Client: My target is a STAS domain-containing protein from Azospirillum: MEDLRESVVVDCSGPMTLAKVDEARDRIRDSMKSARRIDIDCAEAVETSICFIQLLLAARKSAAGRGVALHVRQPISAALRDALERGGFVGAAGSPREAEEFWIGEP

My starting binder is this nanobody: EVQLVESGGGTVQPGGSLRLSCEVSGTNIGKKYLGWDRQAPGKQRELVATIASNDITRYADSVKGRFAISRDKDKNTVYLEMNNLKPEDTAVYYCDVEGYDYRRGGPWQSWGQGTQVTVSS

This is the structural model for those sequences.
Amino acid sequence: MEDLRESVVVDCSGPMTLAKVDEARDRIRDSMKSARRIDIDCAEAVETSICFIQLLLAARKSAAGRGVALHVRQPISAALRDALERGGFVGAAGSPREAEEFWIGEP
Amino acid sequence: EVQLVESGGGTVQPGGSLRLSCEVSGTNIGKKYLGWDRQAPGKQRELVATIASNDITRYADSVKGRFAISRDKDKNTVYLEMNNLKPEDTAVYYCDVEGYDYRRGGPWQSWGQGTQVTVSS
């Protein structure tokens, strides 16, 4: 049944290998069919690559286009935080507030 | 404190129409996700319609094509237009607002006391 449901949690634990990123992508895509909200749980994500970050950015855009709320659950792992900072997604001077809210929460 | 007040319910014959209203106070609905749920006696509450912050709407299969959700950001009010009503639509209807607080526990949701819709001959 593809009726509306309140929420789905997508667990992104452990090494985010290409296979795990593909699995997360498929889980997120399938959840958008019925979920009002998708929560991405990155508290235990390690070995996070640019591929994983790009997945979540693409998912955010896709969810917006479908009327699905997509959020990164806080806290994120230290590994993900470090990758985001190295890539300039958070902590950069002039960073858009909405970008920082998405990754590390509301100011 | 977020408060929601539903109105517009009533009794209508099958095939009839009703328009529900929900006035929201304590939060600005412009950046929130809004919805209508319903609960019939002895049944679980079910989500029937949602409207995202960018006005994209979604509906449960049971009401698709018959119900329309909308909102007025200036009046901080959300609406549910219900057409071609059926006895199965008899329920208490609740509007809800959903936000997300990344620092204080994640998702939050508030709903009102509800308004009764009865569809009977």

Where do they meet?

Consultant: The site includes the target's N-terminal loop, the stretch from M32 to D39, another from A64 to Q74, and the C-terminal tail. Numbering is sequential along each chain, with no antibody scheme. Every structure and outcome here is a computer prediction, with no assay behind it. Each mutant is compared with the baseline, the best design so far.

Client: What does R to H at position 58, in CDR2, do?

Consultant: Predicted affinity falls sharply. The binder's R58 lies against target L4 and hydrogen bonds to the backbone of target M32, K33 and A35. The mutant has no reliable pose; histidine is probably too short to bridge those groups.

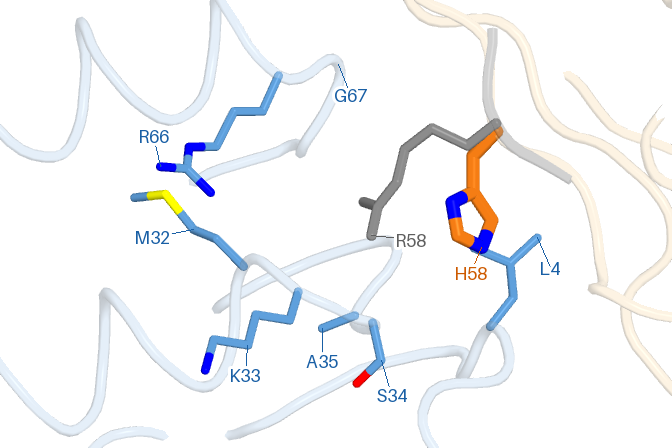
R to H at position 58, overlaid on the earlier pose near target L4, M32, K33 and A35, with the old side chain gray, the new orange and target residues blue. Throughout, dashed lines are the polar contacts of just the one model drawn; the discussion ignores those that don't recur across predictions.

Client: And Y to F at position 102, in CDR3?

Consultant: It is predicted to weaken binding greatly. The tyrosine rests on target Q74 and G105, while phenylalanine yields no dependable placement. Only a hydroxyl is removed, so that group may matter, though the starting contacts don't show why.

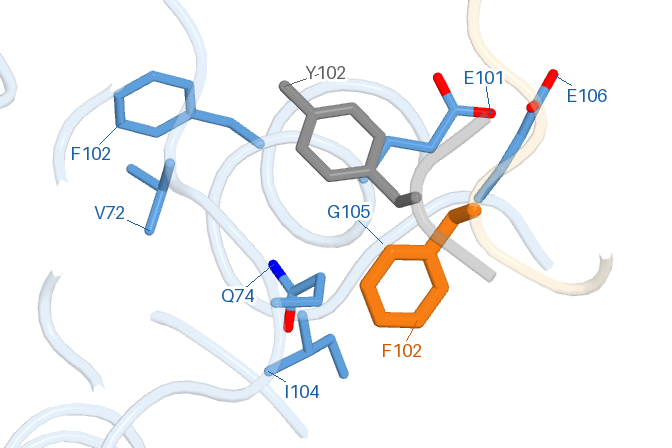
Y to F at position 102, overlaid on the earlier pose near target Q74 and G105.

Client: What about Y to S at position 100, in the same loop?

Consultant: Computed binding goes down steeply. The binder's Y100 packs against target H71. Serine presumably cannot replace that broad ring surface, and the mutant's position is uncertain.

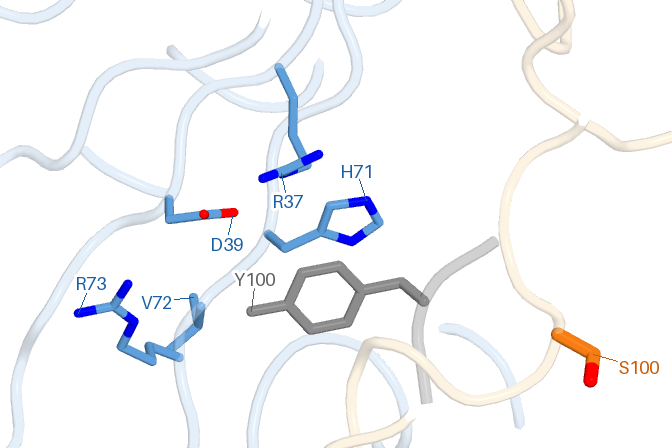
Y to S at position 100, overlaid on the earlier pose near target H71 and V72.

Client: Suppose we combine T to G at position 50, R to K at position 58 and D to E at position 101?

Consultant: Predicted affinity drops a long way, with no trustworthy pose. In CDR2, glycine removes the side chain touching target R36, and lysine keeps arginine's charge without its forked hydrogen-bonding tip. The binder's D101, in CDR3, has no steady contact to lose. No single mutation can be blamed.

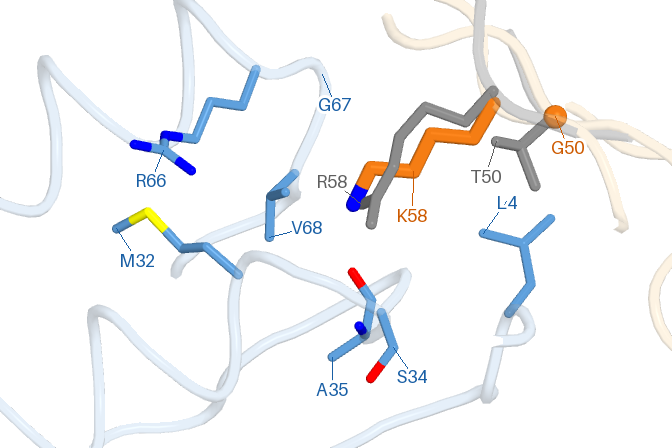
R to K at position 58 and T to G at position 50, overlaid on the earlier pose near target L4, M32 and A35.

Client: How about L to Q at position 34, A to L at position 52 and R to H at position 103?

Consultant: Together they are predicted to weaken binding severely. In the baseline, CDR1's L34 grazes target R36, CDR2's A52 sits on target G67, and CDR3's R103 leans on target E106. Leucine might crowd the target, or histidine fall short, but the pose is unresolved and the effects are inseparable.

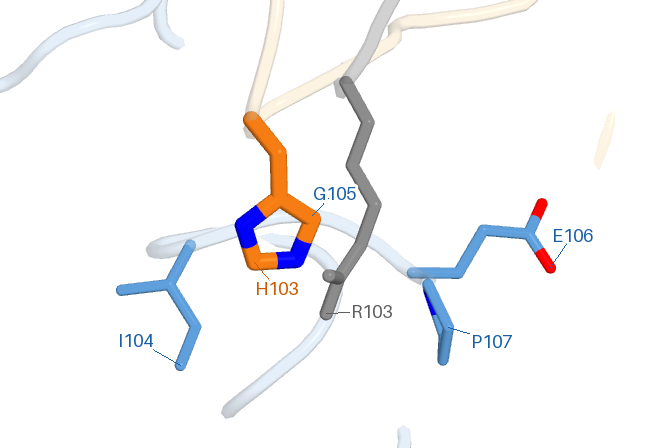
R to H at position 103, near target G105, E106 and P107.

Client: What happens with Y to K at position 33, in CDR1?

Consultant: Computed binding goes far down. The tyrosine covers target V68 and A69, a nonpolar patch that probably suits a ring better than a charged chain. The lysine mutant finds no convincing fit.

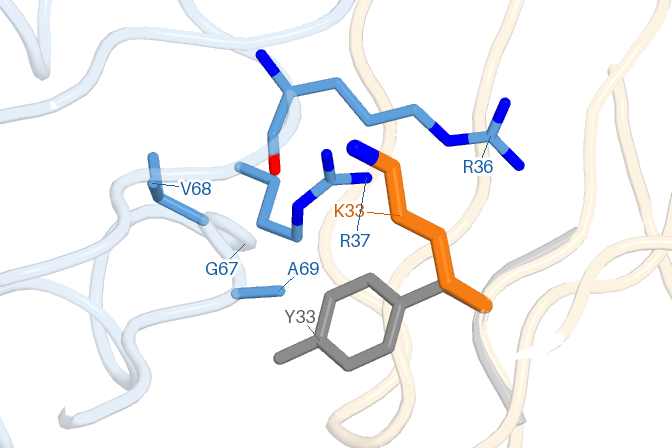
Y to K at position 33, overlaid on the earlier pose near target V68 and A69.

Client: And D to T at position 96, in CDR3?

Consultant: Predicted affinity falls. The binder's D96 forms a salt bridge with target R36, which neutral threonine cannot do. That is the likely cost, although the mutant cannot be placed with confidence.

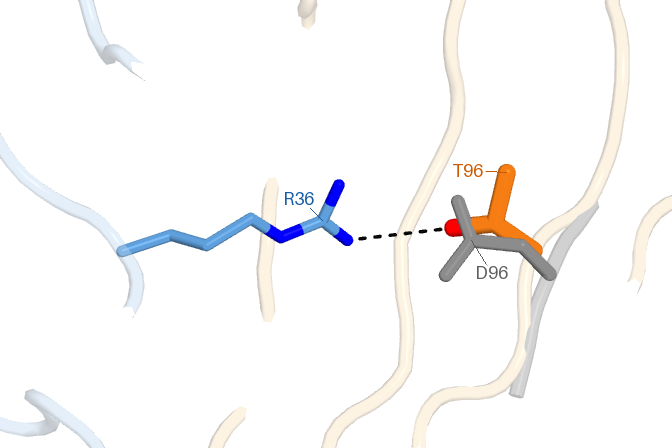
D to T at position 96, near target R36.

Client: What does Y to S at position 102 give?

Consultant: A large fall in predicted affinity, and no settled pose. Serine has a hydroxyl but lacks the ring that meets target Q74 and G105. Alongside the phenylalanine result, this suggests the position needs both.

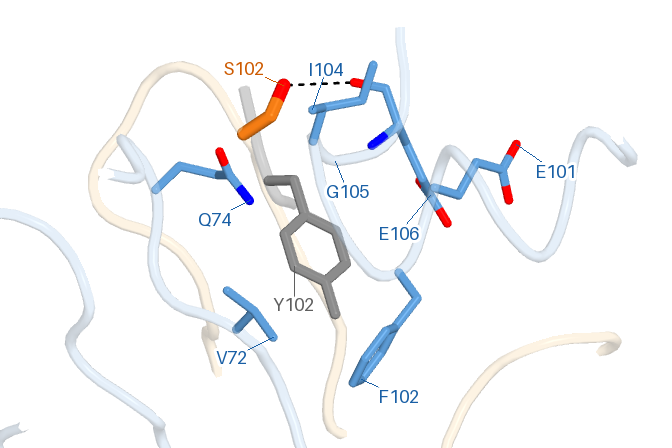
Y to S at position 102, near target Q74, E101 and G105.

Client: Take Y to L at position 33, A to G at position 52 and Y to K at position 102 together.

Consultant: Computed binding goes down heavily. The binder gives up its rings on target V68 and A69 and on target Q74 and G105, plus its methyl on target G67. Any of these could contribute, and no credible pose shows what replaces them.

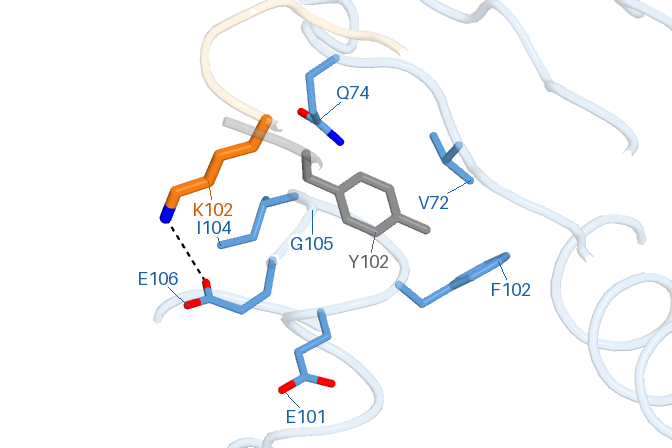
Y to K at position 102, near target Q74, E101 and G105.

Client: What about A to D at position 52?

Consultant: That is predicted to weaken binding substantially. Alanine fits against target G67, where a larger, charged group would plausibly be cramped and poorly hydrated. The new contacts remain uncertain.

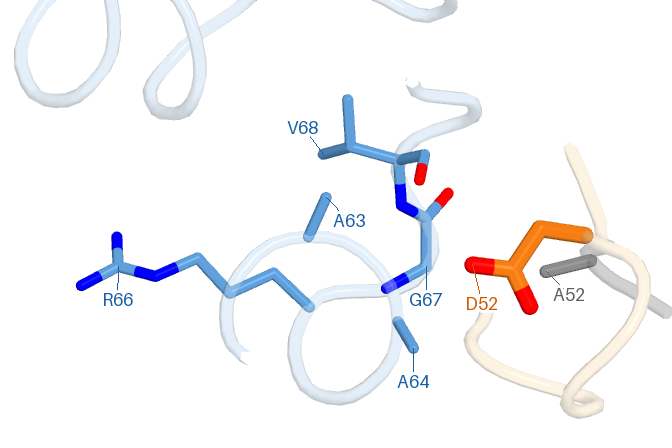
A to D at position 52, overlaid on the earlier pose near target A64 and G67.

Client: And Q to K at position 109, in CDR3?

Consultant: Predicted affinity rises. Glutamine only brushes target E6 and R36, whereas lysine packs against E6 and forms a salt bridge with it. That pairing apparently outweighs the like charge of nearby target R36 and some lost packing between binder E98 and target R37. This mutant becomes the baseline.

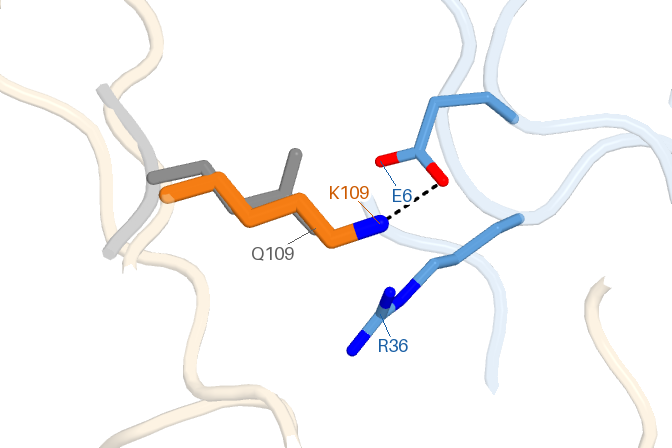
Q to K at position 109, near target E6 and R36.

Client: How does E to I at position 98, also in CDR3, fare?

Consultant: It is predicted to strengthen binding. Glutamate makes salt bridges with target R36 and R37 but sits near the negative target E6. Isoleucine packs on both arginines, and the backbones of binder G99 and W108 gain hydrogen bonds to target R37. Arginine has a hydrocarbon stem, so packing there, with less repulsion, may repay the lost bridges. The baseline now carries both mutations.

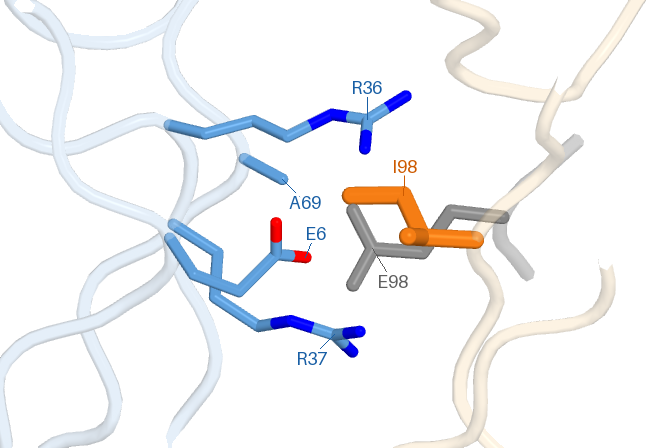
E to I at position 98, near target E6, R36 and R37.

Client: What of G to S at position 30, S to P at position 53 and G to E at position 106?

Consultant: Computed binding goes up, and all three join the baseline. They lie in CDR1, CDR2 and CDR3 respectively, and none steadily touches the target before or after. Elsewhere, binder I56 gains packing on target R66, and binder Y100 a hydrogen bond to target V72's backbone. Binder I98 and G99 lose their contacts with target R37, and binder D61 its packing on target M1. Loop shape may be responsible, but the contacts single out no mutation.

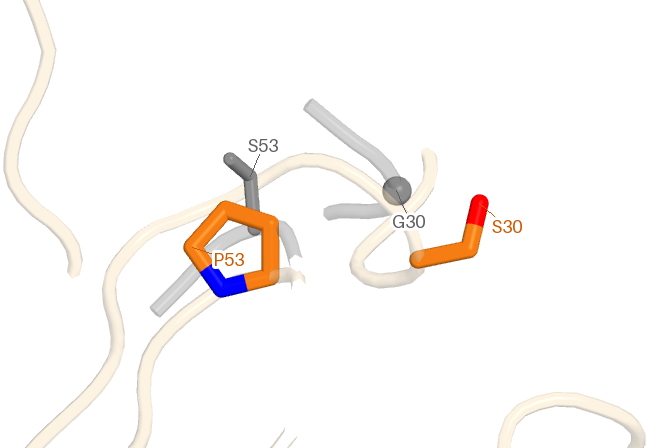
G to S at position 30 and S to P at position 53, with no target residue close enough to draw.

Client: And G to D at position 35?

Consultant: Predicted affinity falls steeply. This CDR1 glycine just skims target R36. Aspartate offers the opposite charge, yet no reliable pose emerges, perhaps because there is no room for a side chain.

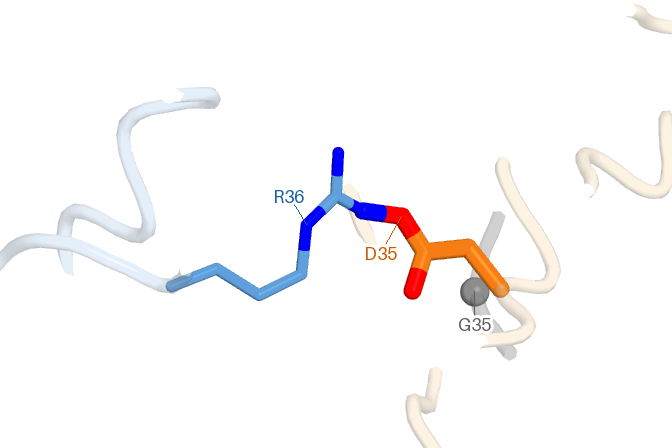
G to D at position 35, near target R36.

Client: What does R to L at position 58 do?

Consultant: Computed binding goes down. Leucine keeps the packing on target L4 but loses the hydrogen bonds to the backbone of target M32, K33 and A35. Framework residue D61 also lets go of target D3, while binder I98 and W108 gain contacts with target R37. As with histidine, the likely loss is arginine's long hydrogen-bonding reach.

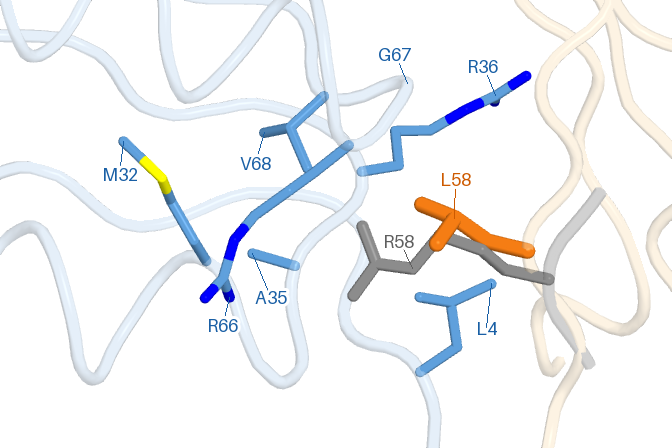
R to L at position 58, near target L4, M32 and A35.

Client: How about D to T at position 96, I to V at position 98 and P to S at position 107?

Consultant: These CDR3 mutations are predicted to weaken binding greatly. Threonine trades the salt bridge with target R36 for a hydrogen bond, and valine still packs on that arginine. Serine keeps proline's contact with target R37 and adds a hydrogen bond to target D39, while binder G105 gains a backbone bond to target Q74. The threonine mutation also loses ground alone on the starting design, making it a suspect, but its share here is unknown.

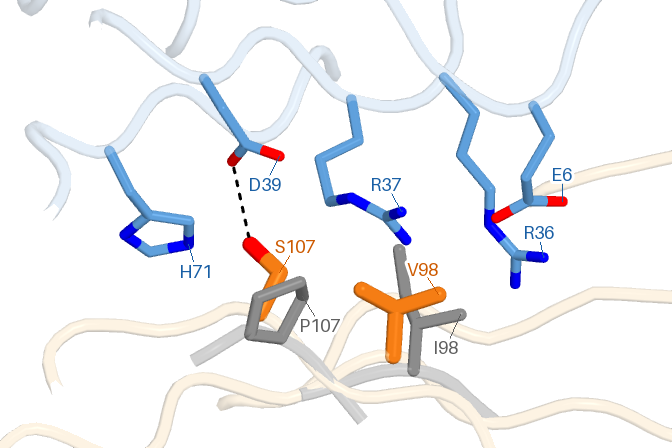
P to S at position 107 and I to V at position 98, near target R36, R37 and D39.

Client: Which design comes out best?

Consultant: The baseline carrying S30, P53, I98, E106 and K109. Its predicted affinity is far above the starting design's, with a moderately confident interface: EVQLVESGGGTVQPGGSLRLSCEVSGTNISKKYLGWDRQAPGKQRELVATIAPNDITRYADSVKGRFAISRDKDKNTVYLEMNNLKPEDTAVYYCDVIGYDYRRGEPWKSWGQGTQVTVSS

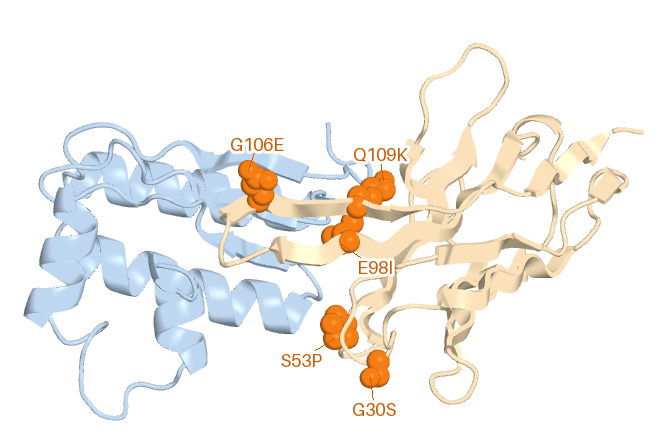
The final complex, with the target pale blue, the binder pale orange and side chains that differ from the start as orange spheres.

Client: So what does this target want from a binder?

Consultant: The predictions favor arginine at binder position 58 to reach the target backbone at M32, K33 and A35, and tyrosines at 33, 100 and 102. These cover target V68 and A69, H71, and G105 respectively; in the final model, binder Y102 also hydrogen bonds to target H71.

Around target R36 and E6, they favor a mixture: aspartate at binder position 96 pairing with R36, nonpolar isoleucine at 98 packing on it, and lysine at 109 pairing with E6. The binder's S30, P53 and E106 are supported only as a group.

They favor keeping binder positions 35 and 52 small and avoiding aspartate at either. They also argue against trimming the tyrosines, shortening R58 or neutralizing D96, and against assuming that a nearby target arginine always calls for an acid.